# Mutating a minibinder against YlqD

The target is the YlqD protein from Bacillaceae: MKCIRTATVKHVLTESKKADLKKSFERDLTQIETELSQMEFQLQRALKPMKHTTAHGELQQKYRKEIKRREERMASLTFRIEQLMNLPIGTELAMGTTEIILDVKEGDKWIDEETELTIVVNDGYIAEIREGGASNDELV

The starting minibinder is: MTFYDLLNENGKGFSKKEQKRIKLKAKLKYLERKHKKIKAKIPKVLEKNGGDPKTPEMKELLMQLAQVQKKMKGIIKKMK

In silico complex, binder last:
Amino acid sequence: MKCIRTATVKHVLTESKKADLKKSFERDLTQIETELSQMEFQLQRALKPMKHTTAHGELQQKYRKEIKRREERMASLTFRIEQLMNLPIGTELAMGTTEIILDVKEGDKWIDEETELTIVVNDGYIAEIREGGASNDELV
Amino acid sequence: MTFYDLLNENGKGFSKKEQKRIKLKAKLKYLERKHKKIKAKIPKVLEKNGGDPKTPEMKELLMQLAQVQKKMKGIIKKMK
Repeated sequence: MKCIRTATVKHVLTESKKADLKKSFERDLTQIETELSQMEFQLQRALKPMKHTTAHGELQQKYRKEIKRREERMASLTFRIEQLMNLPIGTELAMGTTEIILDVKEGDKWIDEETELTIVVNDGYIAEIREGGASNDELV
Repeated sequence: MTFYDLLNENGKGFSKKEQKRIKLKAKLKYLERKHKKIKAKIPKVLEKNGGDPKTPEMKELLMQLAQVQKKMKGIIKKMK
């Protein structure tokens, strides 16, 4: 007989994991910078024939709004990188949940749906499967 | 709430002073990269124009470069 339980997935913050997360955030940051460069180029191309028209100001305002949104996303990613770099190695990071399938039979310990299950991943390997969860670890 | 959710929250865990400095640092990094890209166009435009530094295209590049430098100086002052 099978039942389903939800487990929190935590990753141990190793130097390798920290580098991987930083690389992921930097890739996202580079994508936003590319979008900004494209928008600035497109704006300048579009504005040249409109110089001294009322459409000039309207187009500038439209692009400025979208540029501001990208700048806000850049700031958010920079905060993520700074926070990440300040976390101690060995910190367990709660990085989502997964559903797990348990095979249950007569004699097995019953795991209540309210019981917190945690899967601890260390550099791609399951290092621990915990019942009763995060009592020993800081949720980050 | 996940790790990504915590890091999305606009710099929680940093003082307001630290948050402001981090935001200014992000803007400065972007402007430094933009400055480098504009500067790298100078020799290409000069070659395209047969070595003439007084073309409208070169004037536009130099004006863009000056605008970015002014913004960078303003941000550096705010970080002090």

Nothing was measured in the laboratory, so every structure and outcome here is a computed prediction.

Design 1. With L6I in the binder's first helix and A26D in its second, predicted affinity is compromised. One mutation moves a side-chain branch next to the backbone, and the other replaces a methyl group with an acid. Neither this variant nor the starting binder docks convincingly, so contacts cannot explain the loss. The starting binder remains the parent sequence, the one on which new mutations are made.

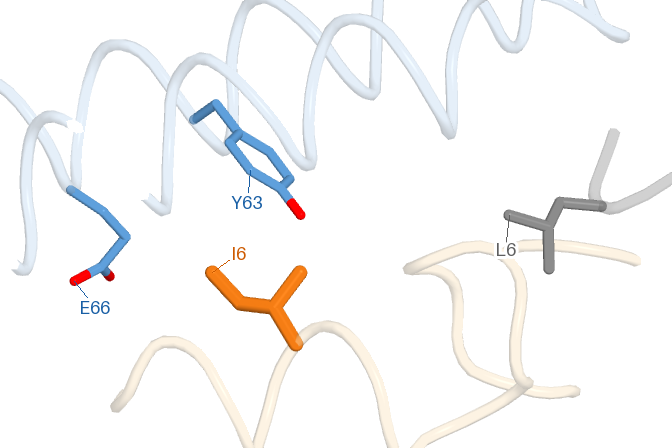
L6I near target Y63 and E66, with the old binder laid onto the new pose; in the close-ups, old side chains are gray, new ones orange and target residues blue. Here and below, any dashes link polar atoms that lie close in one sampled model; the text goes by what most predictions agree on, which may be fewer bonds.

Design 2. For the variant with L7I in the first helix and Y30H in the second, we would expect weaker binding than the parent's. Isoleucine favors helices less than leucine does, and histidine is smaller and more polar than tyrosine. With no reliable binding mode to inspect, either could be responsible, and both are dropped.

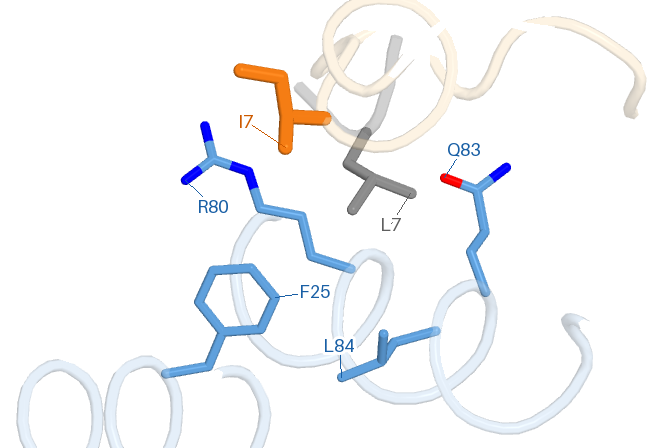
L7I with target F25, R80, Q83 and L84.

Design 3. The E60D variant's predicted binding parallels that of the parent sequence. This third-helix mutation keeps the negative charge and shortens the side chain by one carbon. The binder's placement stays uncertain, and E60 is retained.

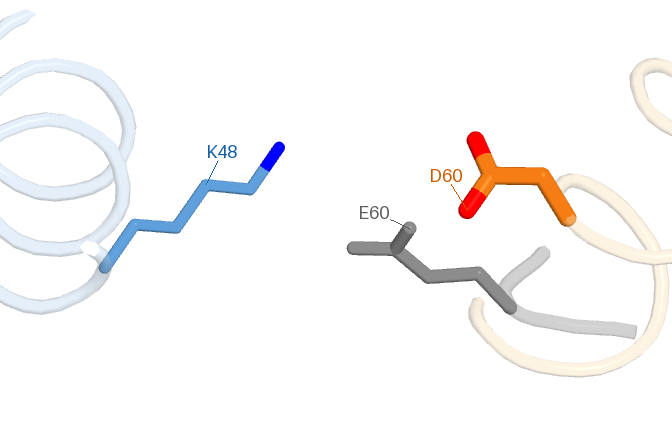
E60D with target K48.

Design 4. After Y4D, the binder is predicted to bind more loosely. A small acid replaces an aromatic ring in the first helix, removing surface that could be buried against a partner. That is a possible cause, but there is no trustworthy docked structure to confirm it. Y4 stays.

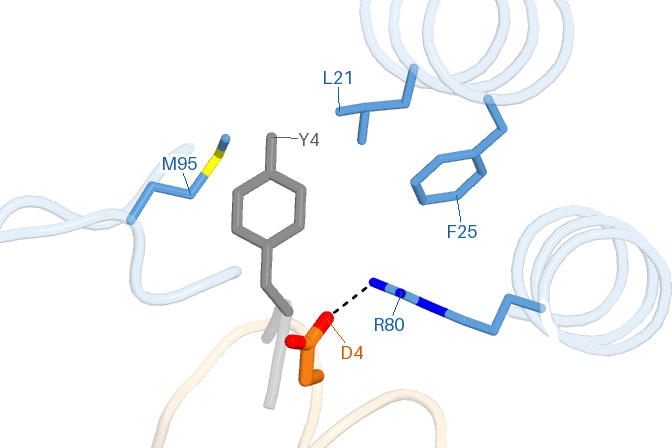
Y4D with target L21, F25, R80 and M95.

Design 5. Carrying K34R, the binder forms a modelled interaction that roughly matches the parent's. Both side chains are long and positively charged, so the chemistry of the second helix changes little. The binder still has no well-defined position on the target, and the mutation is set aside.

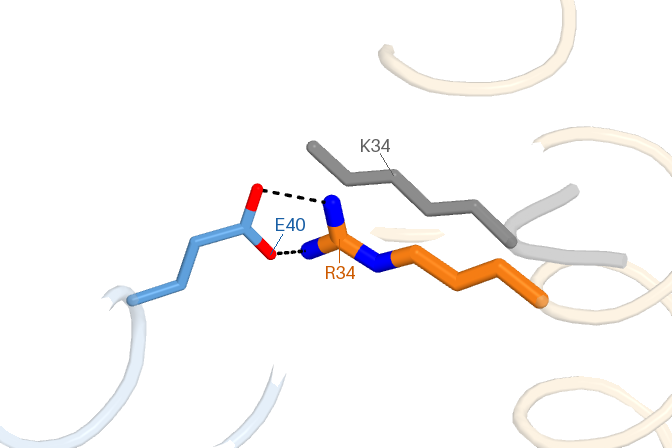
K34R with target E40.

Design 6. Together, Y4L and E60Y are expected to leave the complex about as stable as before. The first helix loses a ring but stays hydrophobic at position 4, while the third trades a charge for a ring. No dependable interface emerges, and neither mutation is kept.

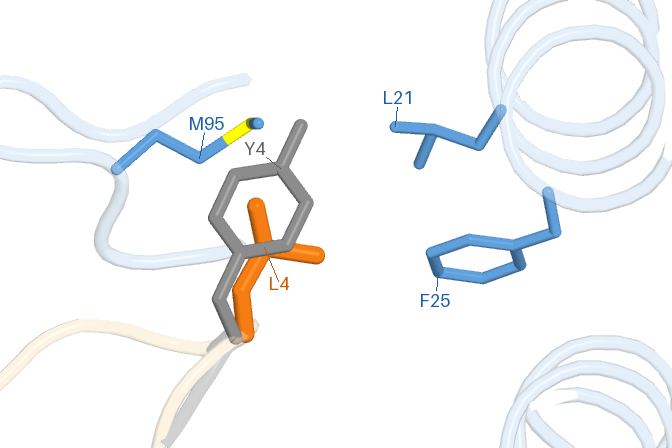
Y4L with target L21, F25 and M95.

Design 7. With L6Q and G11F, both in the first helix, predicted affinity is greatly improved. The binder now docks in a defined way. Its F11 lies against F79 on a target helix, while its Q6 makes no lasting contact. Phenylalanine offers a broad nonpolar face where glycine had no side chain, and it also suits a helix better. This may account for the gain, although the design does not separate the two mutations. The double mutant becomes the parent sequence.

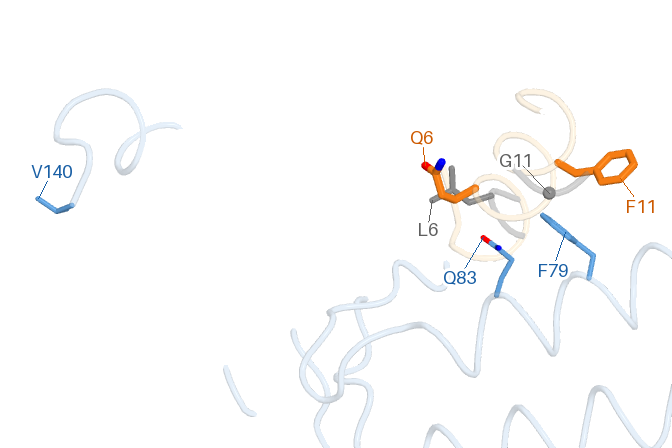
L6Q and G11F with target F79, Q83 and V140.

Design 8. For the Y30R variant, we would expect much weaker binding than the parent's. In the second helix, binder Y30 rests against target E33, L36 and M74 and hydrogen-bonds to target E40. Arginine keeps the L36 and M74 contacts and forms a salt bridge with E40, but loses E33. Elsewhere, binder F3 gains target M95, and binder N10 loses its hydrogen bond to target Q83. A bulky charged group may be costly beside this partly nonpolar patch, even with an acid to pair with. The mutation is rejected.

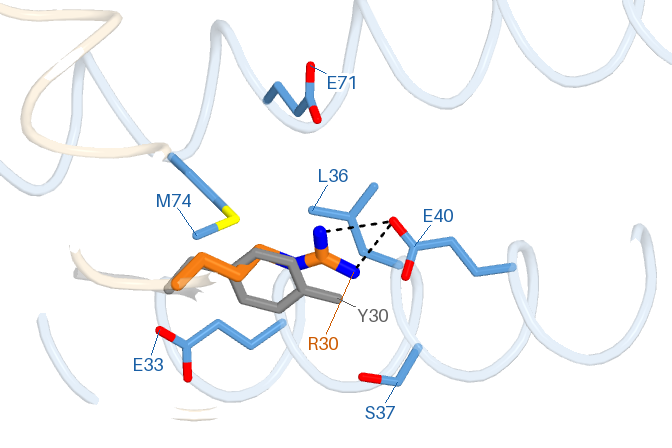
Y30R with target E33, L36, S37, E40, E71 and M74.

Design 9. With Y4M and A26R, predicted binding falls far short of the parent's. In the parent sequence, binder Y4 nestles against target F25 and M95, and binder A26 against target A75 and T78. The variant no longer docks reliably. Arginine may be too large for the space alanine occupies, or methionine may replace the ring poorly. The two effects cannot be separated, and both mutations are discarded.

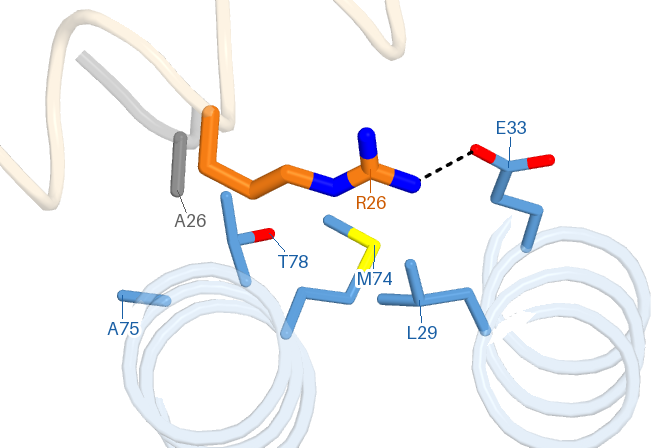
A26R with target L29, E33, M74, A75 and T78.

Design 10. After F11Q, the binder is predicted to bind far more loosely. The ring that met target F79 gives way to a flexible polar amide, and the defined binding mode disappears. Because Q6 is still present, this single mutation shows that the modelled complex depends on binder F11, probably through the fit of one phenyl ring against another. F11 stays.

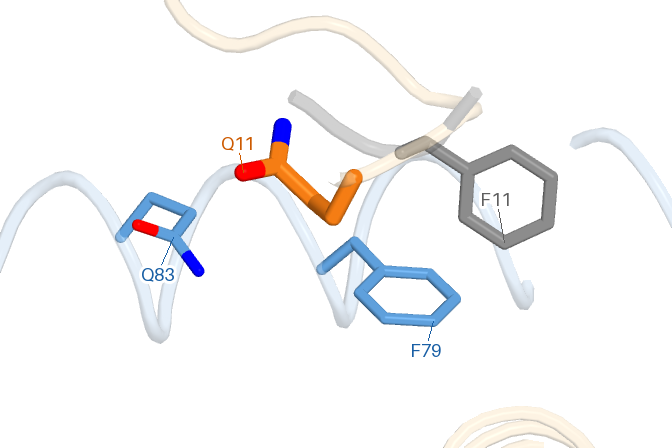
F11Q with target F79 and Q83.

Design 11. Carrying Y4H and F11T, the binder forms a much weaker modelled interaction than the parent does. More polar residues replace the first-helix rings that met target F25 and M95 (position 4) and target F79 (position 11), and the docking becomes uncertain. Given design 10, losing F11 could be enough, so the effect of histidine remains unknown. Neither mutation is kept.

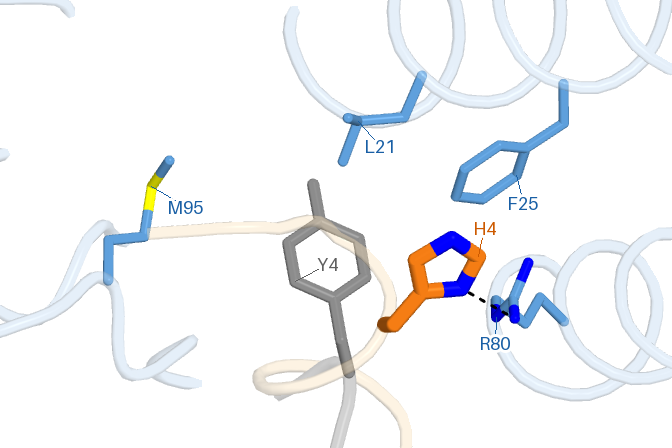
Y4H with target L21, F25, R80 and M95.

Design 12. F14I is expected to leave the strength of the complex essentially unchanged. From the loop after the first helix, isoleucine touches target F79 as phenylalanine did, suggesting that a nonaromatic hydrophobic group suffices here. Binder Y4, L7 and F11 gain contacts with target L21, F25 and A75, respectively, while binder A26, K27 and K29 lose contacts with target A75, E71 and E82. The changes appear to balance, and the parent sequence stands.

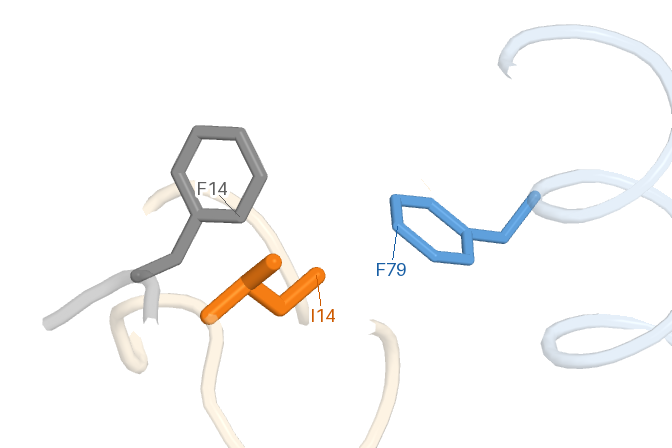
F14I with target F79.

Design 13. With F3V in the first helix and R33T in the second, predicted affinity is about the same. Binder F3 lies against target L87 and L93, and its backbone hydrogen-bonds to that of A94 on a target strand. Valine only grazes target F25 and A94. Binder R33 forms a salt bridge with target E33, which threonine merely brushes. The binder shifts, bringing its Q6 against target A94 and its L7 against target F25 and L84. These contacts may offset the losses, but neither mutation is adopted.

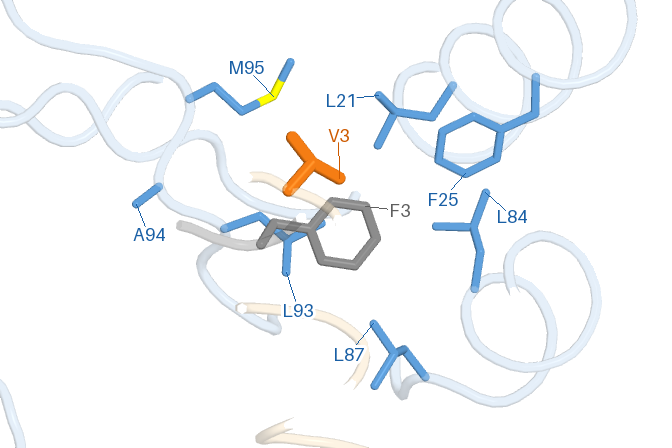
F3V with target L21, F25, L84, L87, L93, A94 and M95.

Design 14. For the I22K variant, we would expect weaker binding than the parent's. This second-helix position touches target F79 with either side chain, and binder L7 even gains target F25, so the contacts alone do not explain the decline. A charged lysine may be a poorer neighbor for the ring of F79 than a compact hydrophobic residue. I22 is retained.

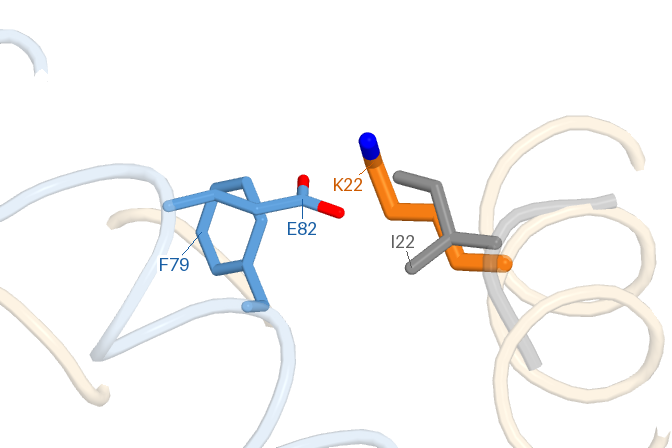
I22K with target F79 and E82.

Design 15. With F11V and K27S, predicted binding is far below that of the parent sequence. Valine shrinks the side chain that meets target F79, and serine removes a second-helix lysine that lies against target E71 and forms a salt bridge with it. No convincing complex remains. The result fits a need for phenylalanine at position 11, though the lost charge may contribute. Both mutations are dropped.

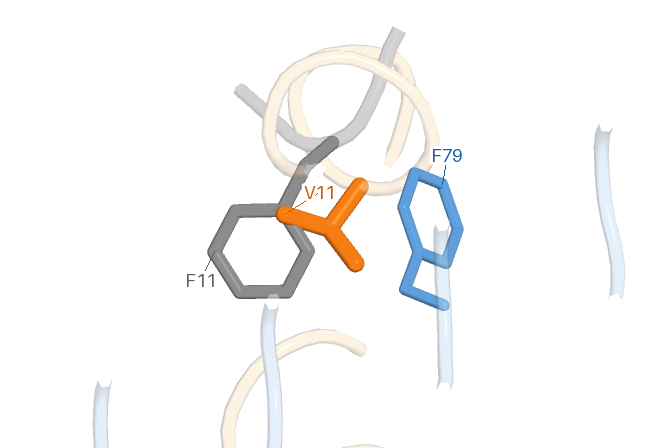
F11V with target F79, the variant laid onto the earlier design's pose.

Design 16. After K29L and Y30A in the second helix, the binder is predicted to bind much as before. Leucine gives up the salt bridge to target E82, only skimming that residue and target T78. Alanine loses the tyrosine's contacts and sits against target T78. The binder shifts, so that its F3 meets target L21 and F25 and its Q6 meets target L93. The ring at position 30 is thus dispensable in this pairing, which suggests that design 8 suffered mainly from adding arginine. The parent sequence is unchanged.

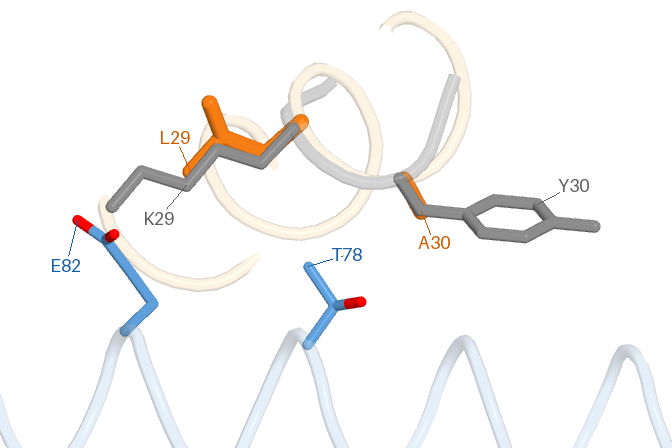
Y30A and K29L with target T78 and E82, the old binder laid onto the new pose.

Design 17. Carrying K34L, the binder forms a modelled interaction comparable to the parent's. The second-helix lysine's salt bridge to target E40 is lost, and leucine finds no consistent partner. The binder shifts much as in design 16. Either that charge pair is worth little or the rearrangement compensates for it. K34 stays.

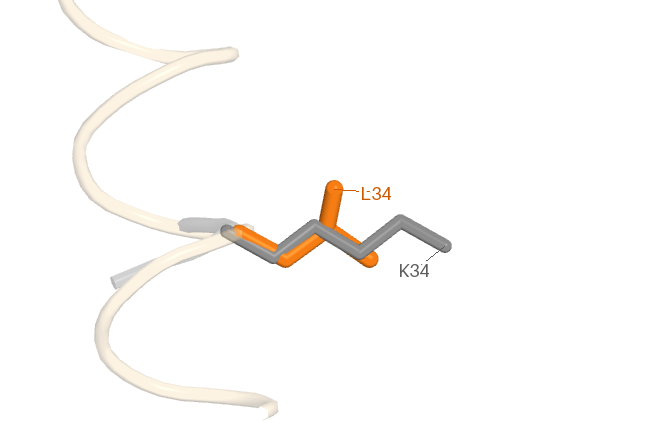
K34L, with the old binder laid onto the new pose and no target residue close enough to draw.

Design 18. Together, F3L and F11W are expected to weaken the complex greatly. Binder L3 keeps target L93 and gains L21, but loses L87 and the backbone hydrogen bond to A94. Binder W11 still meets target F79, while binder Y4 loses target M95. Since valine was tolerated at position 3 in design 13, the bulkier tryptophan may be the poor fit, but it is not tested alone. Both mutations are rejected.

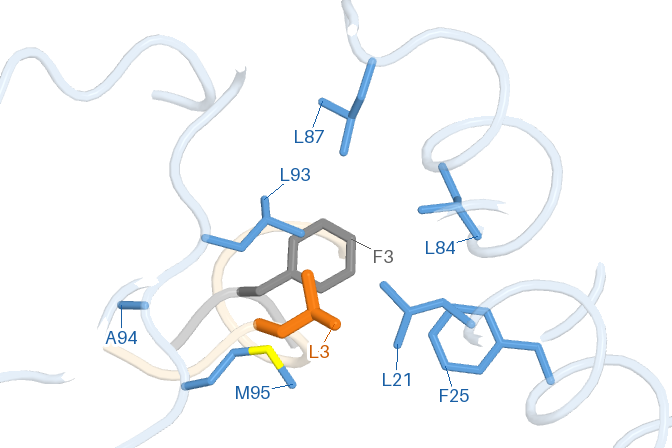
F3L with target L21, F25, L84, L87, L93, A94 and M95.

Design 19. With N8D in the first helix, predicted affinity is improved. The asparagine has no stable target contact, whereas the similarly sized aspartate forms a salt bridge with target R80 and a hydrogen bond to target Q83. The binder also shifts: its F3 leaves target L87 and A94 for L21 and F25, its Q6 gains target L93, and its Y4 loses target M95. The same exchanges brought no net benefit in designs 16 and 17, so the new polar contacts are the likelier cause. N8D is carried forward.

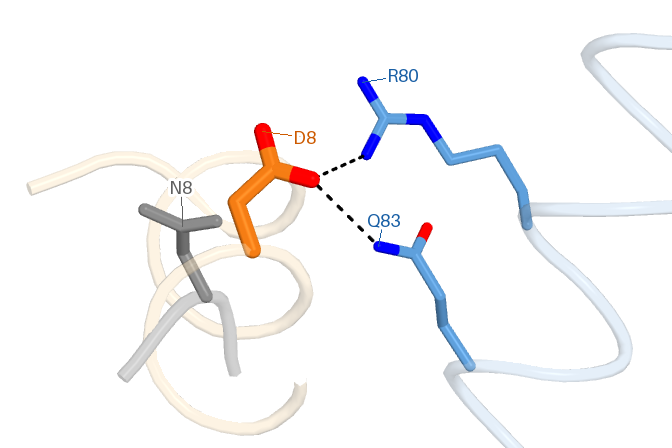
N8D with target R80 and Q83, the old binder laid onto the new pose.

The best design combines L6Q, N8D and G11F, and is predicted to bind far better than the starting binder, with a well-defined interface: MTFYDQLDENFKGFSKKEQKRIKLKAKLKYLERKHKKIKAKIPKVLEKNGGDPKTPEMKELLMQLAQVQKKMKGIIKKMK

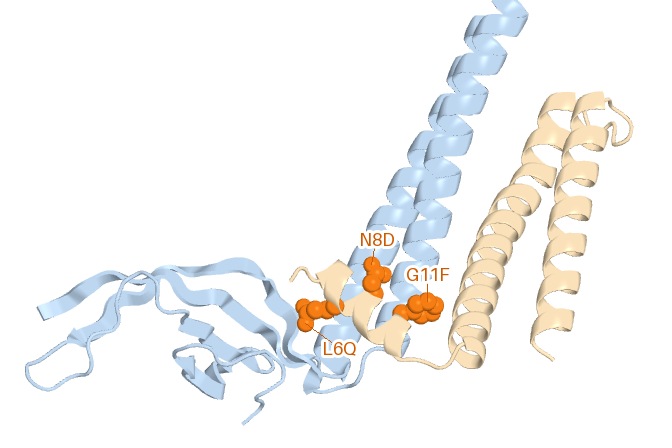
The whole final complex, with the target pale blue, the binder pale orange and the side chains that differ from the start shown as orange spheres.

Against YlqD, the predictions favor a nonpolar anchor on target F79 with complementary charge nearby. Binder position 11 prefers phenylalanine: glutamine alone is very damaging, and threonine, valine and tryptophan each appear in much poorer double mutants. Position 8 favors aspartate, paired with target R80 and Q83. Around these, binder F3 and Y4 cover target F25, and binder Q6 hydrogen-bonds to the backbone of target A94. Position 22 does better with isoleucine than with lysine, while position 14 accepts either of the hydrophobic residues tried.

Along the second helix of the final model, binder A26 fits against target F79 and E82, and binder Y30 against target M74, A75 and T78. Basic side chains meet the target's acids: binder K29 pairs with E82, R33 with E26 and E33, K34 with E71, K37 with E33, and K41 with E40. These pairs appear more negotiable, since earlier variants lacking the charge at 29, 33 or 34 hold their ground. The predictions argue against replacing F11, against lysine at 22 or arginine at 30 and, less firmly, against aspartate at 4 or a charged residue at 26.